# Mutating a minibinder against ribosomal RNA large subunit methyltransferase H

The target is ribosomal RNA large subunit methyltransferase H from Alphaproteobacteria.

Target sequence: MNLTLAAIGRLKSQEPEHILTLDWMGRADAMGKPLGFKSVRLMEVDPRLREPDRDKEAAALLAAIEPGSFIIALDERGDTPGSVRFANRLAALRDQGTRQVVLVIGGPDGHGEALKRAAHQSLAFGSWTWPHKLVRAMAAEQIYRAIAILSGTPYHRV

Starting binder sequence: SDLSLSEIFVNILIDYKNAEKKKGNILSYSEAVEAIKEKLKENGYDELDIKFAKAVAKFLDSQE

Predicted structure:
């Protein structure tokens, strides 16, 4: 099963949020391969808008997502599973023969209606009070944590 | 525990700042991360975790 973190906007290579995101996605990709996760990658979608427009952003996201993908919208109003429950959901989707799961972060104003209607699930990974760039890194960490749980590898639990 | 890594670091940094304040030291969140980063490494947090703690601290400082 392929995992994709799709986000509106490009980060510069030197931005800490981008470095964090790529490093956790890379760890998850390497660790996930023996577990049946063929790839774990970031997809940045830049609609090249002069001003934020959630409907145009949703259209750009949906155009970039491969048809037949299982879409999880990351939204503050979404379900808040613990890390174990999130890991088990990914494992269940893999075991059902799902080809691709796409976790989607919208623009700064949230998701457009077309993306909300297309989503199969909505999740939150804590509060949406965090900066939009940092939410991307948080999602990447949660993906890595989920894969680490499925591998039985120790990861920081306090 | 179901705490996210950001929530873990927020709690650690608040507790450290409060302990230092009782000693008469007022620290920013970013100063608190720099002061404890070696102890975080000793407790099994790697360089990526420390980089994330710095990003969290920078945001929290911007809210004060």
């Amino acid at each position: 099963m392929n995992l994709t973190l799709a986000a509106i906007g490009r980060l510069k290579s030197q931005e800490p949020e981008h470095i964090l995101t790529l490093d956790w996605m890379g760890r998850a990709d390497a660790m996930g391969k023996p577990l049946g996760f063929k790839s774990v990658r970031l997809m940045e979608v830049d609609p090249r808008l002069r001003e934020p427009d959630r409907d145009k952003e949703a259209a750009a996201l949906l155009a970039a997502i491969e048809p037949g993908s299982f879409i999880i919208a990351l939204d503050e109003r979404g379900d808040t599973p613990g890390s174990v429950r999130f890991a088990n959901r990914l494992a269940a989707l893999r075991d059902q023969g799902t080809r691709q799961v796409v976790l989607v972060i919208g623009g700064p104003d949230g998701h457009g209606e077309a993306l909300k209607r297309a989503a199969h699930q909505s999740l939150a990974f804590g509060s949406w009070t965090w900066p939009h760039k940092l939410v991307r890194a948080m999602a990447a960490e949660q993906i890595y944590r989920a894969i680490a749980i499925l591998s039985g590898t120790p990861y920081h639990r306090v | 525990s179901d705490l996210s890594l950001s929530e873990i670091f927020v709690n650690i940094l608040i507790d450290y700042k409060n302990a230092e304040k009782k000693k008469g030291n007022i620290l920013s969140y970013s100063e608190a991360v720099e002061a404890i980063k070696e102890k975080l490494k000793e407790n099994g947090y790697d360089e990526l975790d420390i980089k994330f703690a710095k990003a969290v601290a920078k945001f929290l400082d911007s809210q004060e």

All structures and outcomes here are predictions from a structural model, and none has been verified by measurement.

## Candidate 1: F59L

The F59L variant's predicted grip on the target is far looser than that of the starting design. Phe59, in the binder's third helix, rests against the target's Trp130 and Pro131. With leucine there, the model cannot place the binder reliably. Tryptophan and proline both pair well with aromatic rings, so a likely explanation is that leucine, although hydrophobic, lacks the flat face and reach this patch favors. The starting design remains the parent sequence.

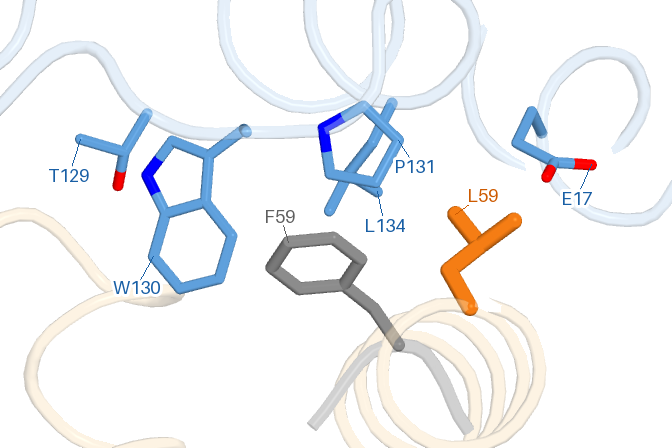
F59L is shown with Thr129, Trp130, Pro131 and Leu134, with the old side chain in gray, the new one in orange and the target's residues in blue. In every panel, a dashed line is a polar contact in that particular model; the text follows the consensus of the predictions, so the two can differ.

## Candidate 2: L48K

With L48K, the binder's computed affinity falls sharply. Leu48, also in helix 3, nestles among the target's Leu20, Asp23, Trp24 and Arg27, and the lysine variant has no dependable binding geometry. Lysine probably fits poorly because it brings a positive charge close to Arg27 and into a partly greasy site, despite the nearby Asp23. Leu48 stays.

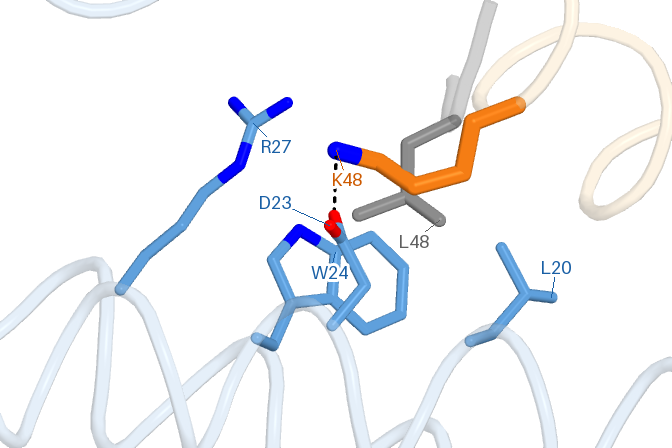
L48K is shown with the target's Leu20, Asp23, Trp24 and Arg27.

## Candidate 3: D46S

For D46S, the predicted verdict is a severely impaired binder. Asp46 sits in the loop leading into helix 3 and forms a salt bridge with the target's Arg27. Serine is shorter and uncharged, and with it the model no longer settles on a complex. The charge pair appears to be an important anchor, and the parent sequence keeps it.

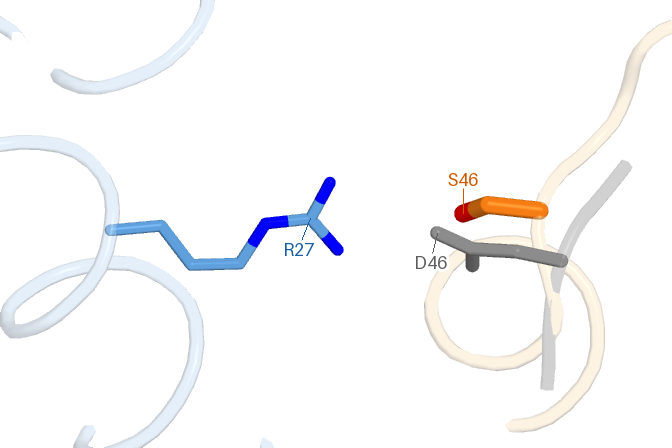
D46S is shown beside the target's Arg27.

## Candidate 4: Y45F

Y45F is expected to leave the binder about as able to bind as before. Tyr45, in the same loop, lies against the target's His156, and phenylalanine does likewise, which suggests that the hydroxyl adds little. Elsewhere, the binder's Asp2 gains hydrogen bonds to the backbone of the target's Ser83 and Val84, without a net benefit. The mutation is not carried forward.

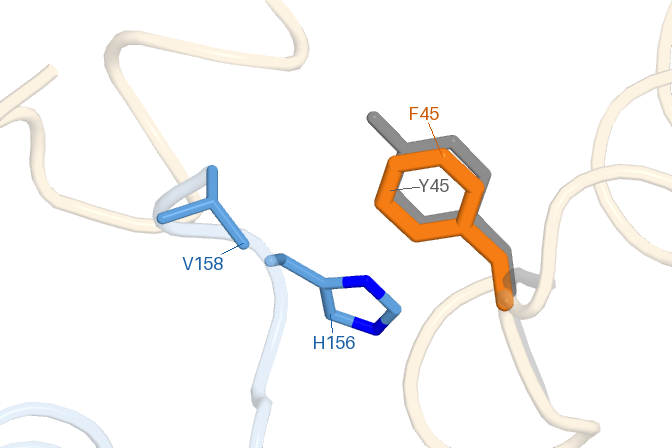
Y45F is shown with the target's His156 and Val158.

## Candidate 5: F59Y

The modelled grip of the F59Y variant is tighter than that of the parent sequence. Tyrosine preserves the ring's contact with the target's Trp130 and Pro131 and adds a hydrogen bond to the backbone of Thr129. Leucine removed the ring, whereas tyrosine keeps it and extends it with a hydroxyl that finds a partner, which probably accounts for the gain. F59Y becomes part of the parent sequence.

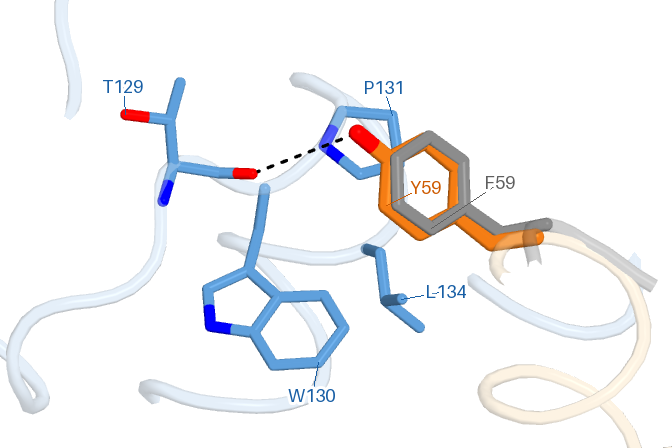
F59Y is shown with the target's Thr129, Trp130, Pro131 and Leu134.

## Candidate 6: D49E

When D49E is introduced, predicted affinity rises. In the parent sequence, Asp49 of helix 3 makes a hydrogen bond to the target's Tyr155. Glutamate, with the same charge and an extra methylene, lies against that tyrosine instead.

Along the helix, the binder's Phe52 gains contact with the target's Ala137 and Tyr59 with Leu134, while the binder's Lys51 loses touch with Ile19. The longer side chain may let the helix seat itself better, outweighing the lost hydrogen bond. The parent sequence now carries F59Y+D49E.

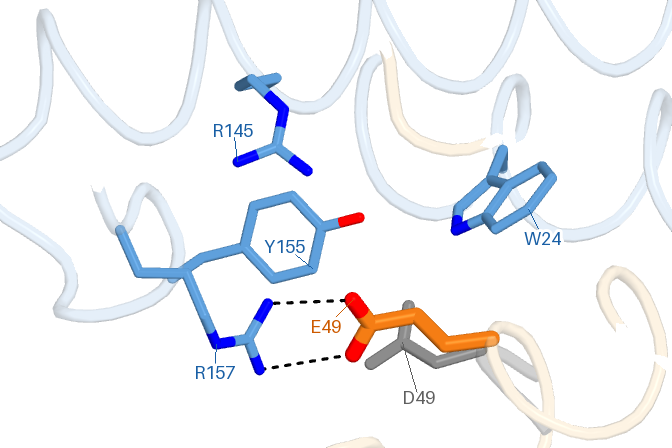
D49E is shown with the target's Trp24, Arg145, Tyr155 and Arg157.

## Candidate 7: A55M

The model's verdict on A55M is a roughly equivalent binder. Ala55, in helix 3, only grazes the target's Leu134. Methionine reaches Pro16, Glu17 and Leu20, and the whole binder shifts.

Near the binder's N-terminus, Asp2 picks up contact with the target's Val84, Ser4 with Gln142, and the backbone of Leu3 forms a hydrogen bond to Arg145. In exchange, Asp2 loses its hydrogen bond to Ser83, and the binder's Ser6 leaves Trp130 and Met138. Gains and losses seem to cancel, so Ala55 is retained.

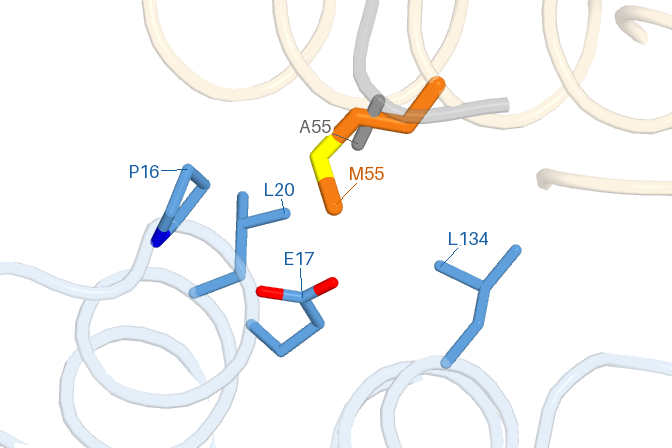
A55M is shown with the target's Pro16, Glu17, Leu20 and Leu134.

## Candidate 8: S4T

S4T is predicted to leave the binder better able to bind the target. Ser4, in the loop just before helix 1, makes only glancing contact with the target's Phe125, Gly126 and Gln142. Threonine settles against Phe125. Its added methyl group plausibly gives that ring a small hydrophobic surface to meet while the hydroxyl is preserved. The parent sequence becomes F59Y+D49E+S4T.

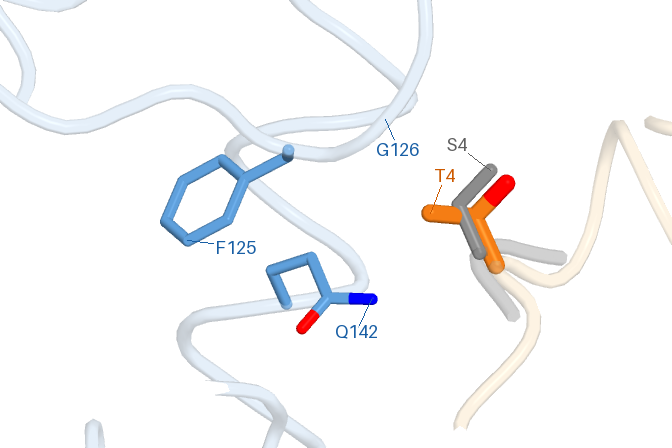
S4T is shown with the target's Phe125, Gly126 and Gln142.

## Candidate 9: L5I

The L5I variant is computed to hold the target much more loosely. Leu5, in helix 1, touches the target's Trp24 and Glu141, and isoleucine touches the same residues, so the contacts alone do not explain the drop. Isoleucine branches closer to the backbone, which may suit the helix or the available space less well. Leu5 is kept.

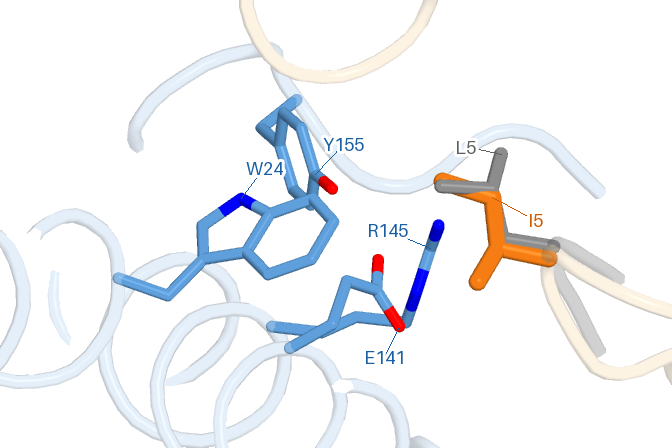
L5I is shown with the target's Trp24, Glu141, Arg145 and Tyr155.

## Candidate 10: L5W

With L5W, modelled affinity falls steeply. Once tryptophan replaces the leucine that meets the target's Trp24 and Glu141, no trustworthy bound arrangement emerges. The indole ring is probably too large for the space. Taken with the isoleucine result, this suggests a site sensitive to both size and shape, and the parent sequence is unchanged.

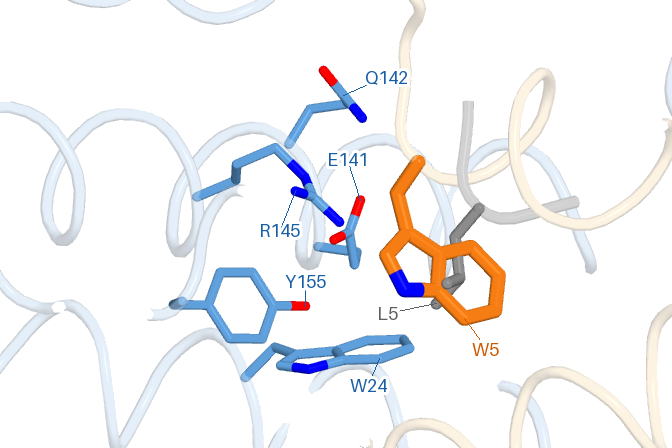
L5W is shown with the target's Trp24, Glu141, Gln142, Arg145 and Tyr155.

## Candidate 11: L48F

The predicted verdict for L48F is a greatly impaired binder. Phenylalanine keeps leucine's contacts with the target's Leu20 and Asp23 and reaches Ile19, but it gives up Trp24 and Arg27. The binder's neighboring Glu49 also loses Tyr155. The ring seems unable to sit where leucine does, so being hydrophobic is not enough here. The mutation is dropped.

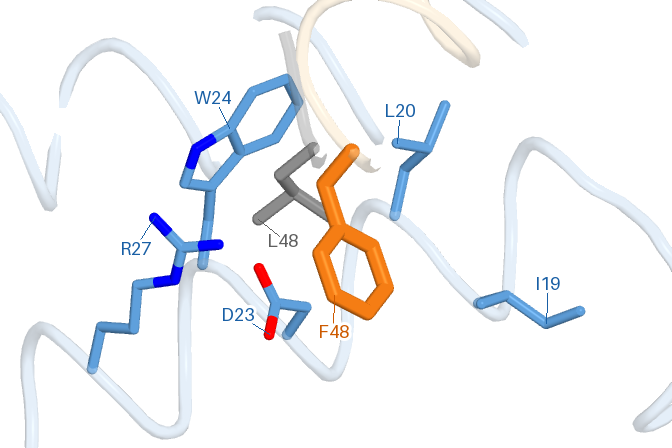
L48F is shown with the target's Ile19, Leu20, Asp23, Trp24 and Arg27.

## Candidate 12: L60I

L60I is expected to leave binding essentially as it was. Leu60, late in helix 3, leans on the target's Trp130, as does isoleucine. The binder's Phe52 loses contact with the target's Leu134 at no evident cost. The same swap was very costly at position 5, so position 60 appears less particular about branching. With nothing gained, the parent sequence keeps Leu60.

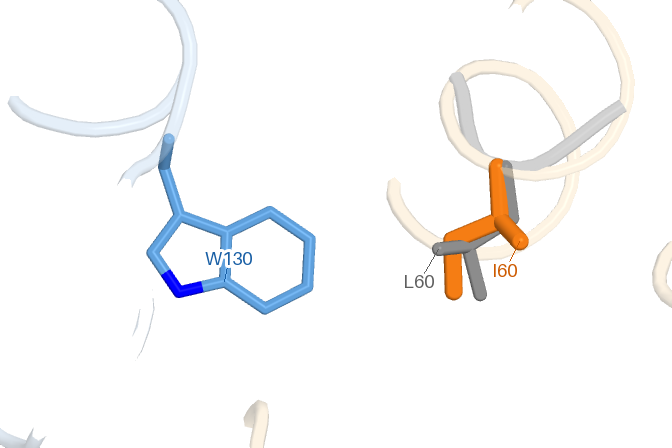
L60I is shown beside the target's Trp130.

## Candidate 13: L48Y

The L48Y variant's predicted grip is far looser than that of the parent sequence. Tyrosine retains the target's Leu20 and Asp23 but, like phenylalanine, loses Trp24 and Arg27, and the binder's Glu49 again parts from Tyr155. Renewed contact between the binder's Lys51 and the target's Ile19 does not compensate. Both rings and lysine fare badly here, pointing to a site that favors a compact aliphatic side chain. Leu48 remains.

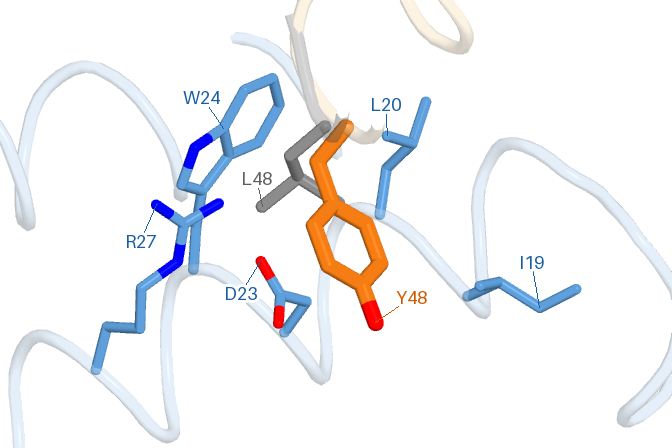
L48Y is shown with the target's Ile19, Leu20, Asp23, Trp24 and Arg27.

## Candidate 14: D46V

Under the D46V mutation, computed affinity drops a long way. The salt bridge to the target's Arg27 disappears, and valine finds no lasting contact of its own. The binder's Phe52 also loses the target's Ala137. As with serine, the likely cost is the missing carboxylate, for which a nonpolar group offers arginine no substitute. Asp46 stays.

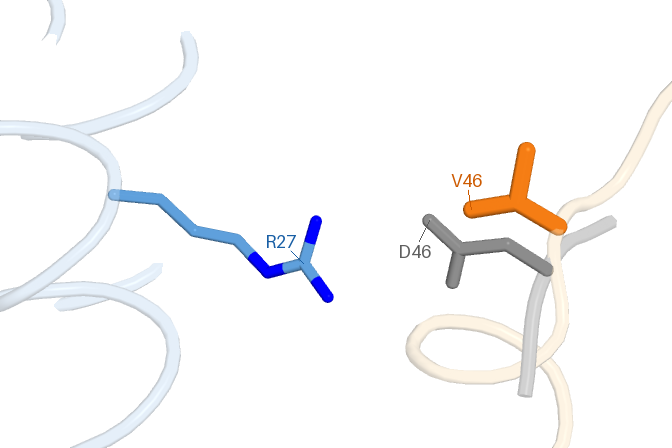
D46V is shown beside the target's Arg27.

## Candidate 15: Y59M

For Y59M, the modelled verdict is an impaired binder. Methionine still reaches the target's Trp130, Pro131 and Leu134, but it lacks tyrosine's hydrogen bond to the Thr129 backbone. Its long, flexible chain may cover this patch better than leucine did, yet it supplies neither ring nor hydroxyl. The parent sequence keeps Tyr59.

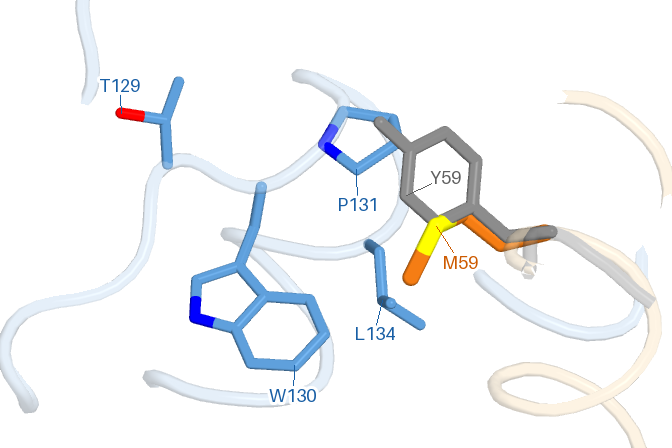
Y59M is shown with the target's Thr129, Trp130, Pro131 and Leu134.

## Candidate 16: D46N

D46N is predicted to leave the binder less able to bind the target. Asparagine has nearly the shape of aspartate but no charge, and the salt bridge with the target's Arg27 dwindles to a faint contact. The loss is milder than with serine or valine, suggesting that shape and polarity count for something while the full benefit needs the charge. Asp46 is retained.

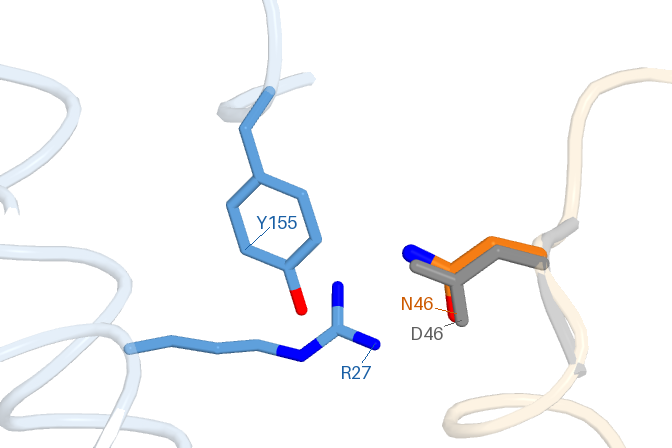
D46N is shown with the target's Arg27 and Tyr155.

## Candidate 17: L60Y

The L60Y variant has a looser computed hold on the target. Tyrosine touches the target's Trp130 just as leucine does, but the binder's adjacent Tyr59 loses contact with Leu134. Since isoleucine was tolerated, the ring's extra bulk may be the difficulty, perhaps nudging this end of the helix out of place. The mutation is not adopted.

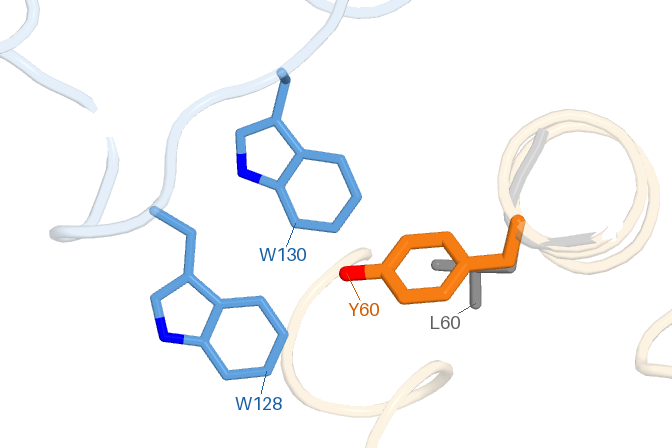
L60Y is shown with the target's Trp128 and Trp130.

## Candidate 18: E49A

With E49A, the binder's predicted affinity falls. Glutamate lies against the target's Tyr155, whereas alanine does not reach it and merely brushes Trp24. Glutamate has now outperformed both shorter residues, which suggests that length matters, although alanine removes the charge as well. Glu49 stays in the parent sequence.

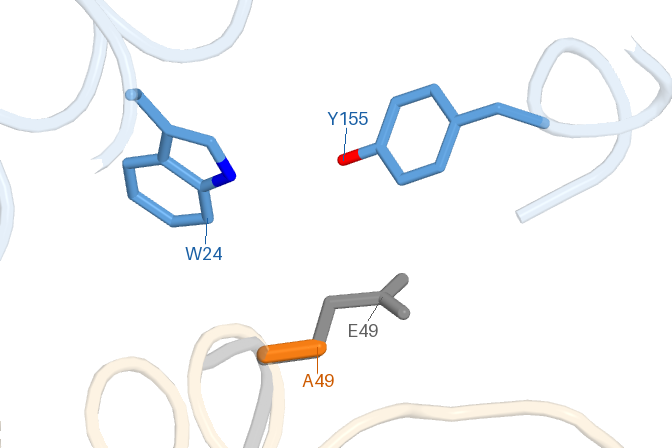
E49A is shown with the target's Trp24 and Tyr155.

## Candidate 19: K51H

The predicted verdict on K51H is a much weaker binder. Lys51, in helix 3, only skims the target's Leu20, and histidine makes fuller contact with it. The contacts therefore do not explain the loss. Lysine's charge or its greater tendency to form a helix could matter, but this variant cannot separate those possibilities. Lys51 is kept.

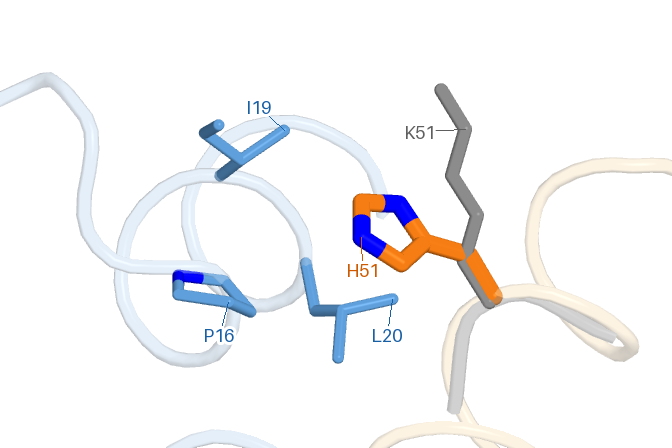
K51H is shown with the target's Pro16, Ile19 and Leu20.

## The resulting design: S4T+D49E+F59Y

The best design overall carries S4T+D49E+F59Y. It is predicted to bind far better than the starting design, and its interface is modelled with confidence.

Final binder sequence: SDLTLSEIFVNILIDYKNAEKKKGNILSYSEAVEAIKEKLKENGYDELEIKFAKAVAKYLDSQE

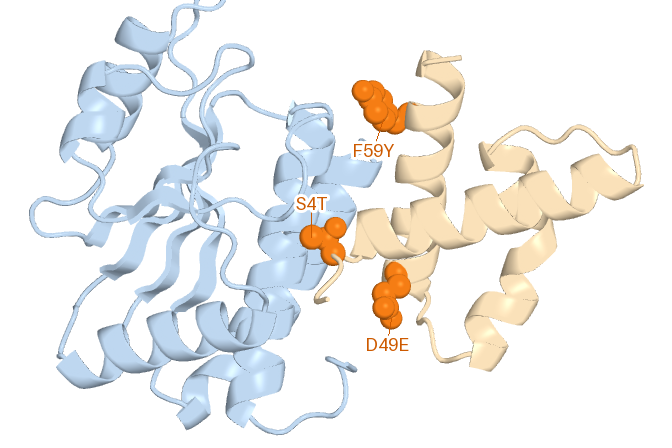
The whole final complex is shown with the target in pale blue, the binder in pale orange and the side chains that differ from the start as orange spheres.

## What this target wants from a binder

The predictions favor a binder whose third helix presents a row of well-fitted, largely hydrophobic side chains. Position 48 calls for leucine among the target's Leu20, Asp23, Trp24 and Arg27. The binder's Phe52, never mutated here, spans the target's Leu20, Trp24, Leu134, Ala137 and Met138. At position 59, tyrosine does best, combining a ring against Trp130 and Pro131 with a hydrogen bond to the Thr129 backbone. The binder's Ser6, Val10, Val56 and Leu60 also gather around Trp130, and either leucine or isoleucine serves at position 60.

Acidic residues are favored at position 46, where aspartate pairs with the target's Arg27, and at position 49, where glutamate reaches Tyr155. Near the binder's N-terminus, the model prefers threonine at position 4 against the target's Phe125 and leucine at position 5 against Trp24 and Glu141. The binder's Asp2 adds hydrogen bonds to the target's Ser83, though it was not itself varied.

The predictions argue against removing the charge at position 46, putting lysine or an aromatic ring at 48, or replacing Leu5 with isoleucine or tryptophan. They also disfavor nonaromatic residues at 59, alanine at 49, tyrosine at 60 and histidine at 51. Extra contact alone is a poor guide, since methionine at 55 and histidine at 51 both touch more of the target without improving predicted binding. The favored changes are modest additions of a hydroxyl, a methylene or a methyl group to side chains already at the interface.